Interviewer: The site on our target, a SnoaL-like domain-containing protein from Actinomycetes, mixes oily side chains with charged ones. How does a minibinder cover the first kind without stranding the second away from water?

The target is: MTDTTLPSRDQMRDTVERYLAAISDGTPDQIADLYAPDATVEDPAGTAPHEGRDAIVDFYRPLSVLDRRTRLKDFRATGYTAAFRFEVDVLVPGRCITTAPIDVMTFDASGRITSMRAIWSSEDVHIQDTDQSKEAQ

The 86-residue starting binder is: KRRFRGEKKKKLRKKFYKLAEFAEDELEKMTKKGKVDFKEAKKFYKKIEKAKKEMEKLDDDDDIEDFADLIIDAWFLYREMREALR

Predicted starting complex, target first:
Amino acid sequence: MTDTTLPSRDQMRDTVERYLAAISDGTPDQIADLYAPDATVEDPAGTAPHEGRDAIVDFYRPLSVLDRRTRLKDFRATGYTAAFRFEVDVLVPGRCITTAPIDVMTFDASGRITSMRAIWSSEDVHIQDTDQSKEAQ
Amino acid sequence: KRRFRGEKKKKLRKKFYKLAEFAEDELEKMTKKGKVDFKEAKKFYKKIEKAKKEMEKLDDDDDIEDFADLIIDAWFLYREMREALR
């Protein structure tokens, strides 16, 4: 039987892992499904929040055009809050753009995300050359 | 192989224009909601239009990396727009 007061650390970790998987291979709707109905997204933190499902879908829509992959680097959780360090690669011919934010998420008792604040700046974005252009010849 | 590289360039061009469309749509929504004023919106529309002009100059003889660079530019422009929303 499940606890109805706070999410477990394992529930929050599971949601974060599913979130990163959906960022890599999912649709904007699949990402939004991990959020509670009235959830908010601040990205970057301190900017006007995206509120509710329609706004959250729209927020993730441009990413769906790009080839992406993700990696979870660190995870911490207490109460109904998790903070995690991760990387998102955007892949184009000859280049990889890596953004390395820290996200802070809060969760409801069922493990859905109720708020997300992404902490990053231009210093956390790196562009690397890749071998893809050499092999395209 | 030249034909296959032309198909990759067509796909990259399509991705670019989709990103540009998302940027314009988001900017219109932001302006409508009063989150950016018209002067700032005009700056971003100019940047989007400049990027479109650069993509129009590219053809099948240009390096695929030039197409990729414009996608990167569009992606960073989109992120810059969102950061300006305070």

Designer: It begins with its first helix against a target helix, and its third reaching across target strands and loops. All structures and binding effects discussed here are computed, and none is measured.

Interviewer: Each step mutates the reference, meaning the best binder so far. What comes of Phe22 to Trp, Ala68 to Glu and Ile72 to Val?

Designer: Together they are predicted to be strongly deleterious. Phe22, in the first helix, lies against the target's Arg61, Pro62 and Val65. In the third, Ala68 meets target Val92 and Pro93, and Ile72 meets target Val92, Arg95 and Ile97. The variant cannot be placed reliably, and no single mutation can be blamed.

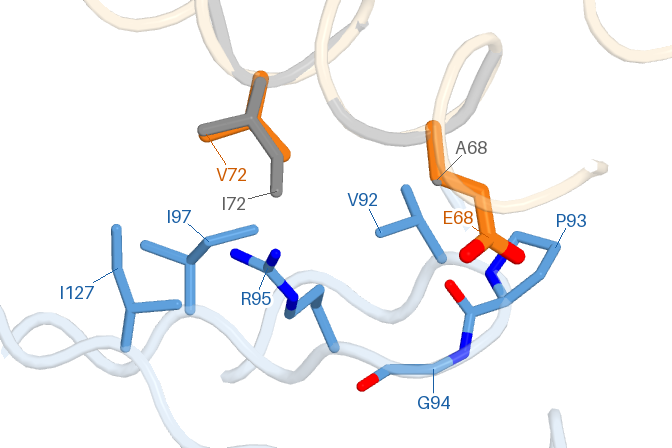
Ile72 to Val and Ala68 to Glu, overlaid on the earlier pose near target Val92, Pro93, Arg95 and Ile97, with old side chains gray, new ones orange and target residues blue. In every panel, a dashed line is a polar contact in that particular model; the text counts only contacts that most of the models share.

Interviewer: What about Lys18 to Met and Lys29 to Met, in the first helix?

Designer: That pair is predicted to be neutral. Met18 rests on target Val65 as the lysine does. Met29 gives up a salt bridge to target Asp58, which suggests the bridge is dispensable.

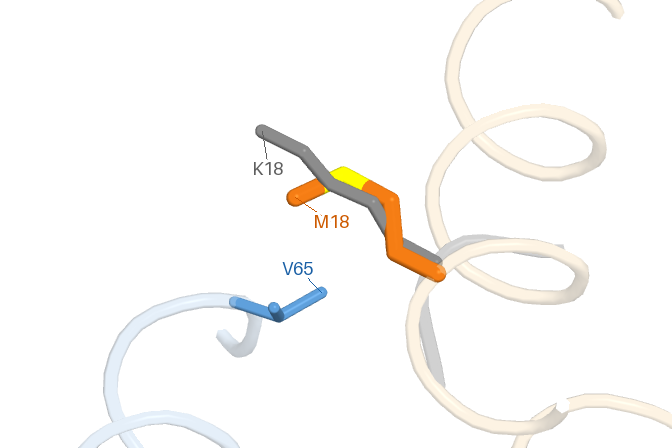
Lys18 to Met beside target Val65.

Interviewer: And Ala68 to Leu alone?

Designer: The variant is far less likely to bind, by the model. Alanine's methyl group fits against target Val92 and Pro93, whereas with leucine no convincing arrangement emerges. Both are nonpolar, so the likely trouble is bulk.

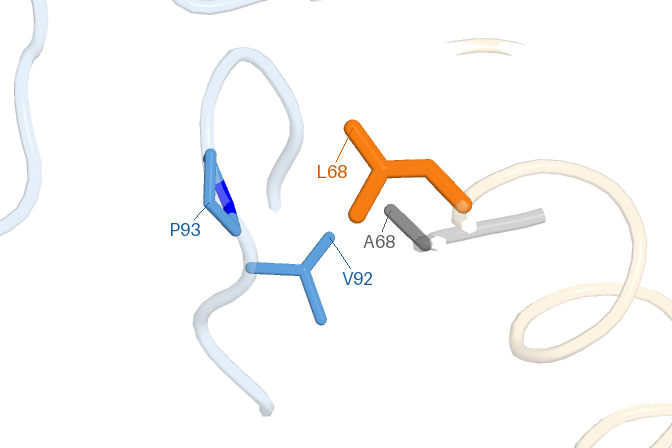
Ala68 to Leu with target Val92 and Pro93.

Interviewer: How does Ala68 to Val fare with Leu12 to Asp?

Designer: It is expected to hurt badly. Leu12, in the first helix, and Ala68 both touch target Pro93, and the variant has no dependable placement. A charge beside that proline ring, crowding by the branched valine, or both could be responsible.

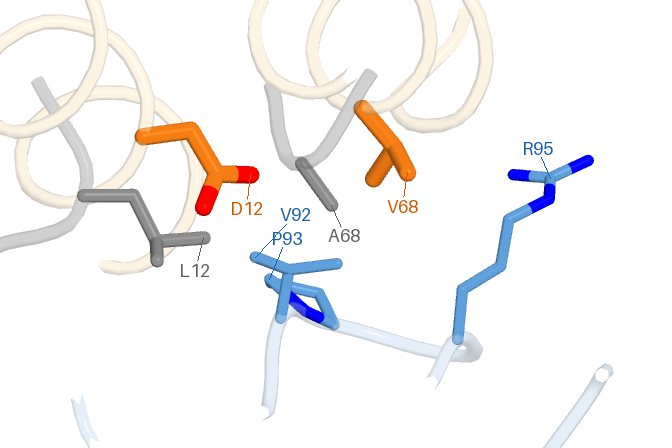
Ala68 to Val and Leu12 to Asp near target Val92, Pro93 and Arg95.

Interviewer: Next, Glu26 to Pro and Ile72 to Glu?

Designer: The predicted effect is neutral. Position 26, in the first helix, loses only a glancing touch on target His50. Glu72 leaves target Val92 but still leans on target Ile97 and forms a salt bridge with target Arg95, which may offset the lost packing. Elsewhere, hydrogen bonds to the target's backbone appear, and binder Leu19 leaves target Val65.

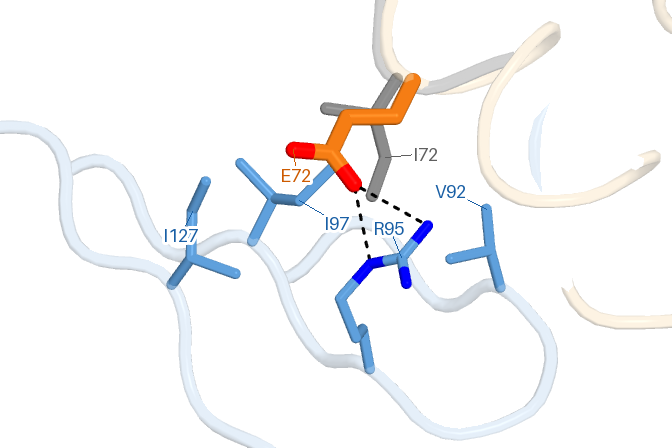
Ile72 to Glu among target Val92, Arg95, Ile97 and Ile127.

Interviewer: What does Leu19 to Ala do?

Designer: It is predicted to be deleterious. Leucine reaches from the first helix to target Val65, which alanine only grazes. Binder Lys15, Phe76 and Arg79 also lose contacts. Since the previous step tolerates losing the same leucine contact, the cost may come from a wider shift in how the helices sit.

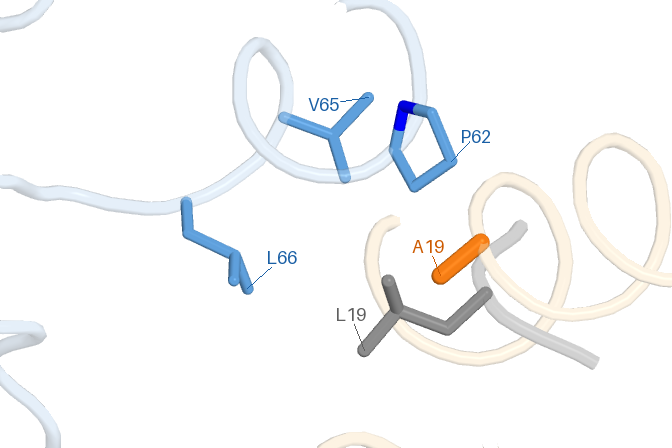
Leu19 to Ala facing target Pro62, Val65 and Leu66.

Interviewer: And Gly6 to Leu with Lys15 to Gln, in that same helix?

Designer: These are expected to help, and both enter the reference. Lys15 lies on target Val65 and pairs with target Asp67. Gln15 instead hydrogen-bonds to that valine's backbone, while binder Lys11 takes over the salt bridge. Position 6 has no lasting target contact either way, though leucine generally favors a helix more than glycine does. Either mutation could supply the gain.

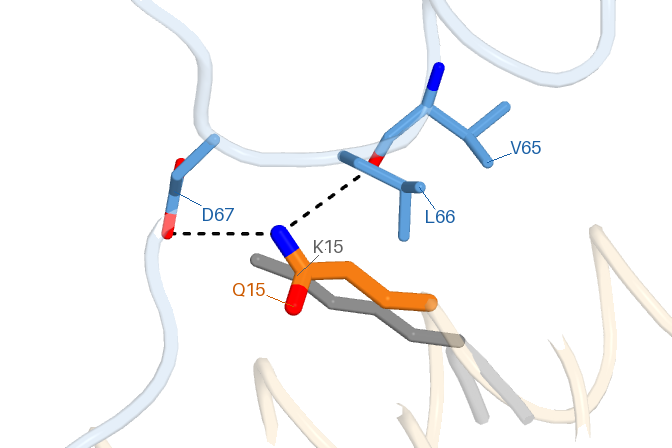
Lys15 to Gln beside target Val65, Leu66 and Asp67.

Interviewer: What follows from Phe22 to His, Lys29 to Arg and Ile71 to Glu?

Designer: Binding becomes much less likely, by the model. In the reference, Phe22 covers the target helix, Lys29 pairs with target Asp58, and Ile71, in the third helix, touches target Val92. The variant's position is too uncertain to read contacts from, but making nonpolar packing residues polar is a plausible cause.

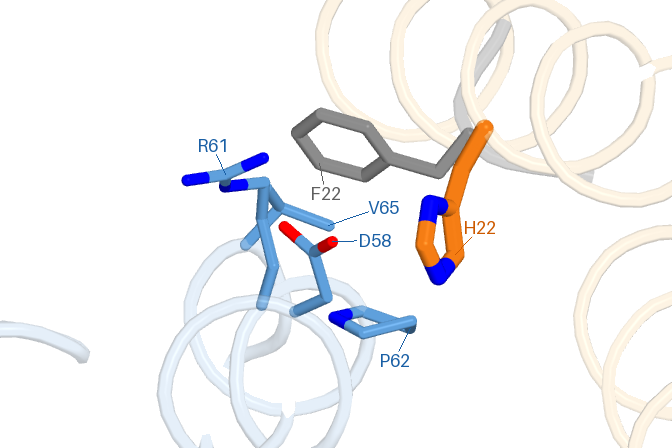
Phe22 to His, overlaid on the earlier pose near target Asp58, Arg61, Pro62 and Val65.

Interviewer: How about Lys11 to Ile and Ile64 to Phe?

Designer: This step is expected to hurt. Ile11 cannot keep the salt bridge to target Asp67. Phe64, in the third helix, stays on target Pro93 and also reaches Ala136 and Gln137 at the target's tail. Touching a chain end may be poor compensation for a charge pair, though the mutations are not separated.

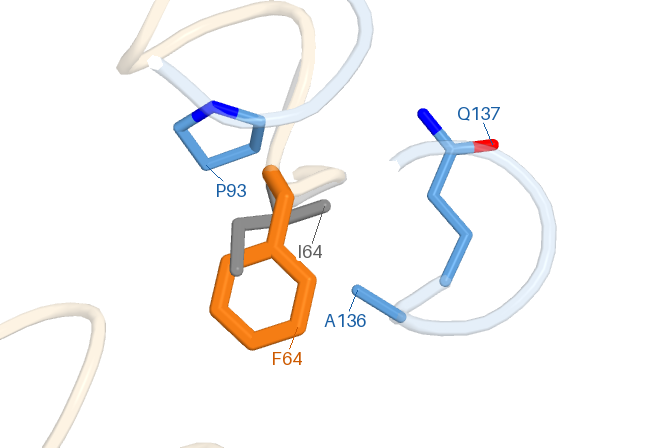
Ile64 to Phe with target Pro93, Ala136 and Gln137.

Interviewer: And Lys8 to Tyr, in the first helix?

Designer: It is predicted to be neutral. The lysine has no stable partner on the target, while tyrosine settles against target Pro93. An added contact need not improve a design, and Lys8 stays.

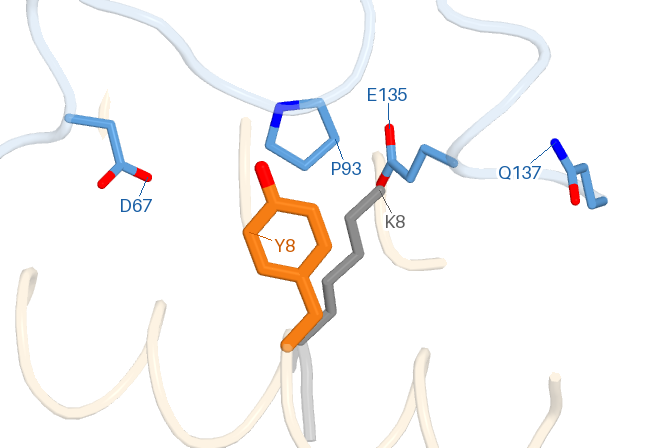
Lys8 to Tyr near target Asp67, Pro93, Glu135 and Gln137.

Interviewer: What happens with Arg79 to Leu, in the third helix?

Designer: That is predicted to be beneficial, and it is carried forward. In the reference, arginine lies against target Trp120. Leucine keeps that contact and adds target Val125, probably suiting this nonpolar patch because it has no charge to bury. Nearby, binder Trp75 gains target Ile97, binder Glu83 gains target Trp120, and binder Arg82 hydrogen-bonds to the backbone of target Asp43.

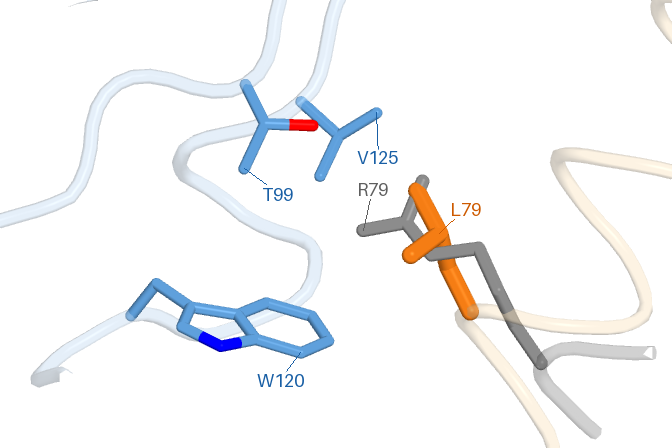
Arg79 to Leu among target Thr99, Trp120 and Val125.

Interviewer: Then Ile64 to Val with Ile72 to Val?

Designer: The variant is about as likely to bind as the reference, by the model. Val64 still meets target Pro93. Val72 loses target Val92 but retains the target's Arg95, Ile97 and Ile127. Modest trimming seems tolerable, though the reference keeps both isoleucines.

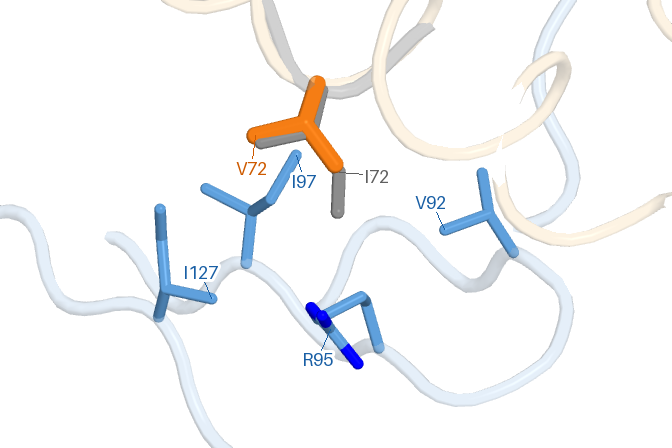
Ile72 to Val with target Val92, Arg95, Ile97 and Ile127.

Interviewer: What of Val36 to Ile, Ala68 to Gly and Glu83 to Gln?

Designer: The combination is more likely to bind, by the model, and becomes the reference. Position 36, in a loop, stays off the interface. Ala68 presses on target Val92, while glycine only brushes it and target Pro93. Gln83, in the third helix, keeps glutamate's hydrogen bonds to target Ser122 and its packing on target Trp120 and Ser121. Extra room at 68 or removal of charge at 83 might help, but the contacts do not settle it.

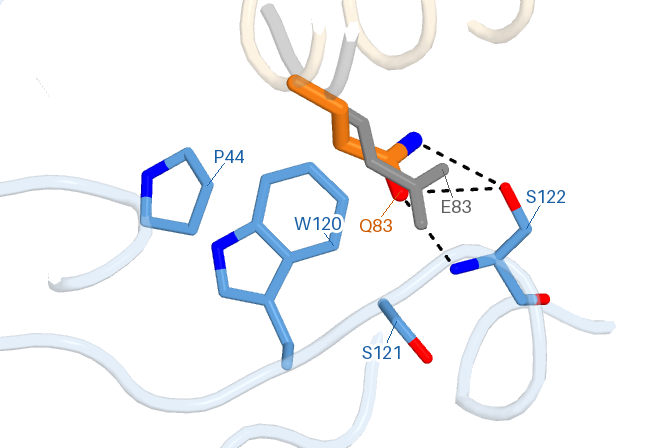
Glu83 to Gln beside target Pro44, Trp120, Ser121 and Ser122.

Interviewer: And Arg3 to Glu?

Designer: The charge reversal is predicted to be neutral. Neither side chain engages the target from this early part of the first helix, although binder Leu19 slips off target Leu66.

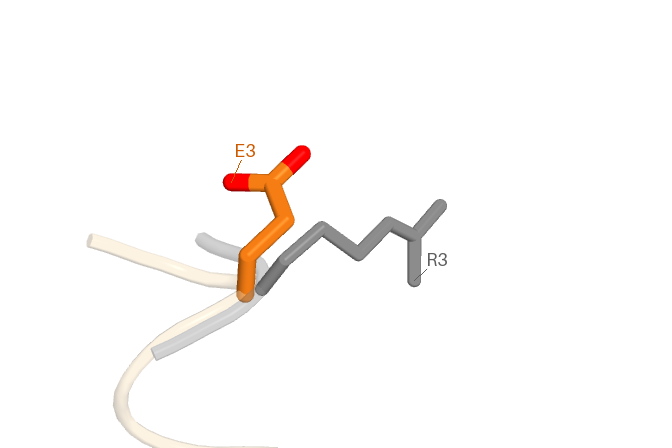
Arg3 to Glu, with no target residue close enough to draw.

Interviewer: How do Lys11 to Ile and Phe22 to Trp work out together?

Designer: They are predicted to be deleterious. Trp22 covers the same target residues as phenylalanine, while Ile11 forfeits the bridge to target Asp67. Both steps containing Ile11 fare worse, which casts suspicion on it, but neither isolates it.

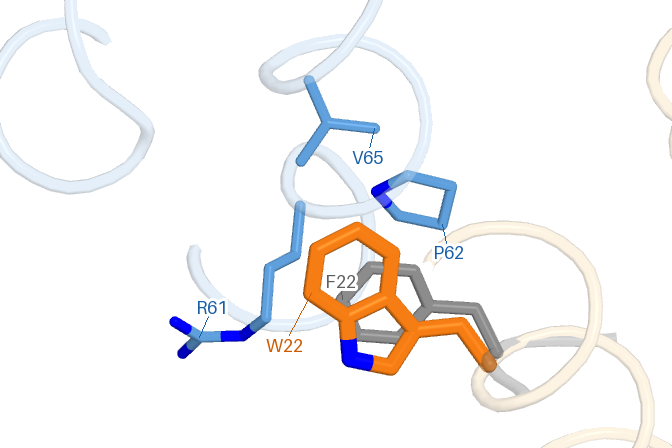
Phe22 to Trp against target Arg61, Pro62 and Val65.

Interviewer: What about Lys11 to His alone?

Designer: Here the prediction is neutral. Histidine only skims target Asp67, but binder Gln15 now hydrogen-bonds to that aspartate. The salt bridge therefore seems replaceable, perhaps provided some polar partner remains.

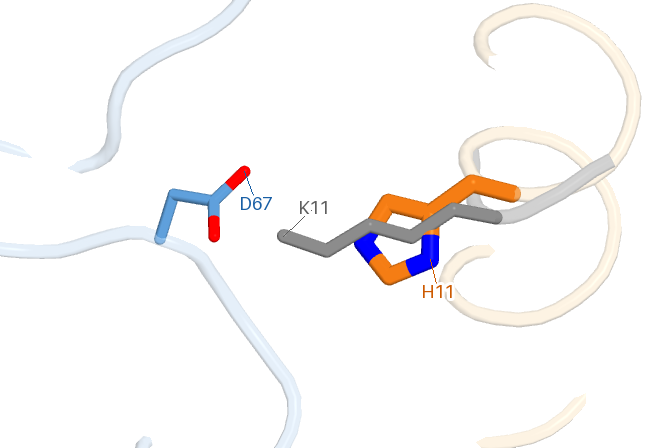
Lys11 to His near target Asp67.

Interviewer: And Lys18 to Glu, Glu80 to Lys and Arg82 to Lys?

Designer: They are expected neither to help nor to hurt, so the reference stands. Glu18 still rests on target Val65. In the third helix, position 80 has no persistent target contact either way. Lys82 preserves the salt bridge to target Asp43, loses the backbone hydrogen bond, and moves from target Phe59 to target Trp120. The positive charge may be what matters.

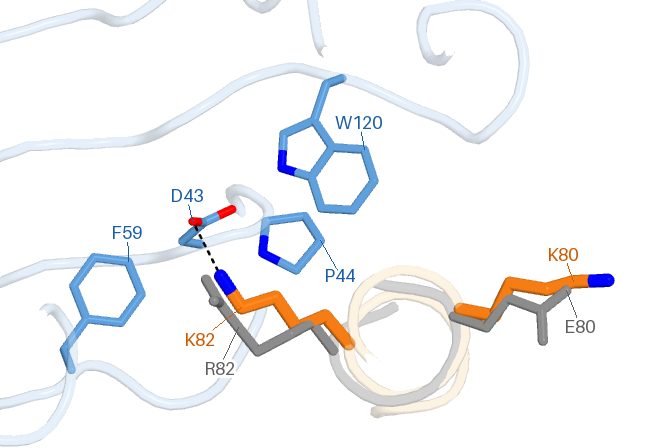
Arg82 to Lys and Glu80 to Lys, with target Asp43, Pro44, Phe59 and Trp120.

Interviewer: Which design comes out best overall?

Designer: The one carrying Gly6 to Leu, Lys15 to Gln, Val36 to Ile, Ala68 to Gly, Arg79 to Leu and Glu83 to Gln. It is far more likely to bind than the start, by the model, and its interface is predicted with confidence.

Its sequence is: KRRFRLEKKKKLRKQFYKLAEFAEDELEKMTKKGKIDFKEAKKFYKKIEKAKKEMEKLDDDDDIEDFGDLIIDAWFLYLEMRQALR

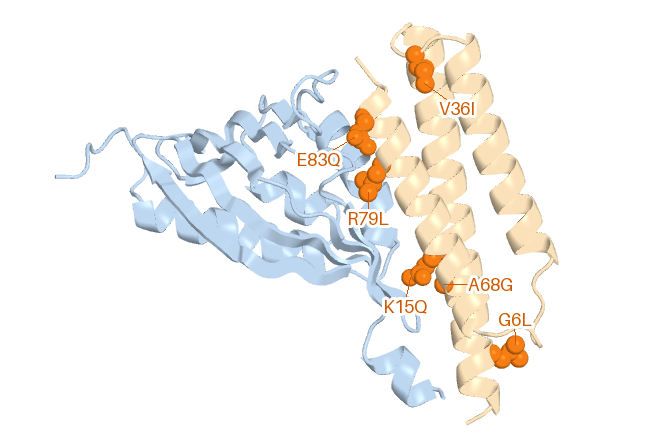
The final complex, with the target pale blue, the binder pale orange and side chains that differ from the start as orange spheres.

Interviewer: So what does this target want from a binder?

Designer: The predictions favor a nonpolar center. Binder Leu19, Phe22, Trp75 and Tyr78 cover the target's stretch from Arg61 to Leu66, while binder Ile71, Ile72 and Phe76 lie on its strands. Leucine at 79, against target Trp120 and Val125, is the only gain traced to a single mutation.

Around that center, they favor polar partners: glutamine at 15 for the backbone of target Val65, lysine or histidine at 11 near target Asp67, a positive charge at 82 for target Asp43, and glutamine at 83 for target Ser122.

They also favor glycine or alanine at 68, facing target Val92 and Pro93, whereas 72 is more forgiving. They argue against bulk at 68 and alanine at 19 and, less certainly because those mutations come in groups, against isoleucine at 11, acids at 12 or 71, and replacing Phe22.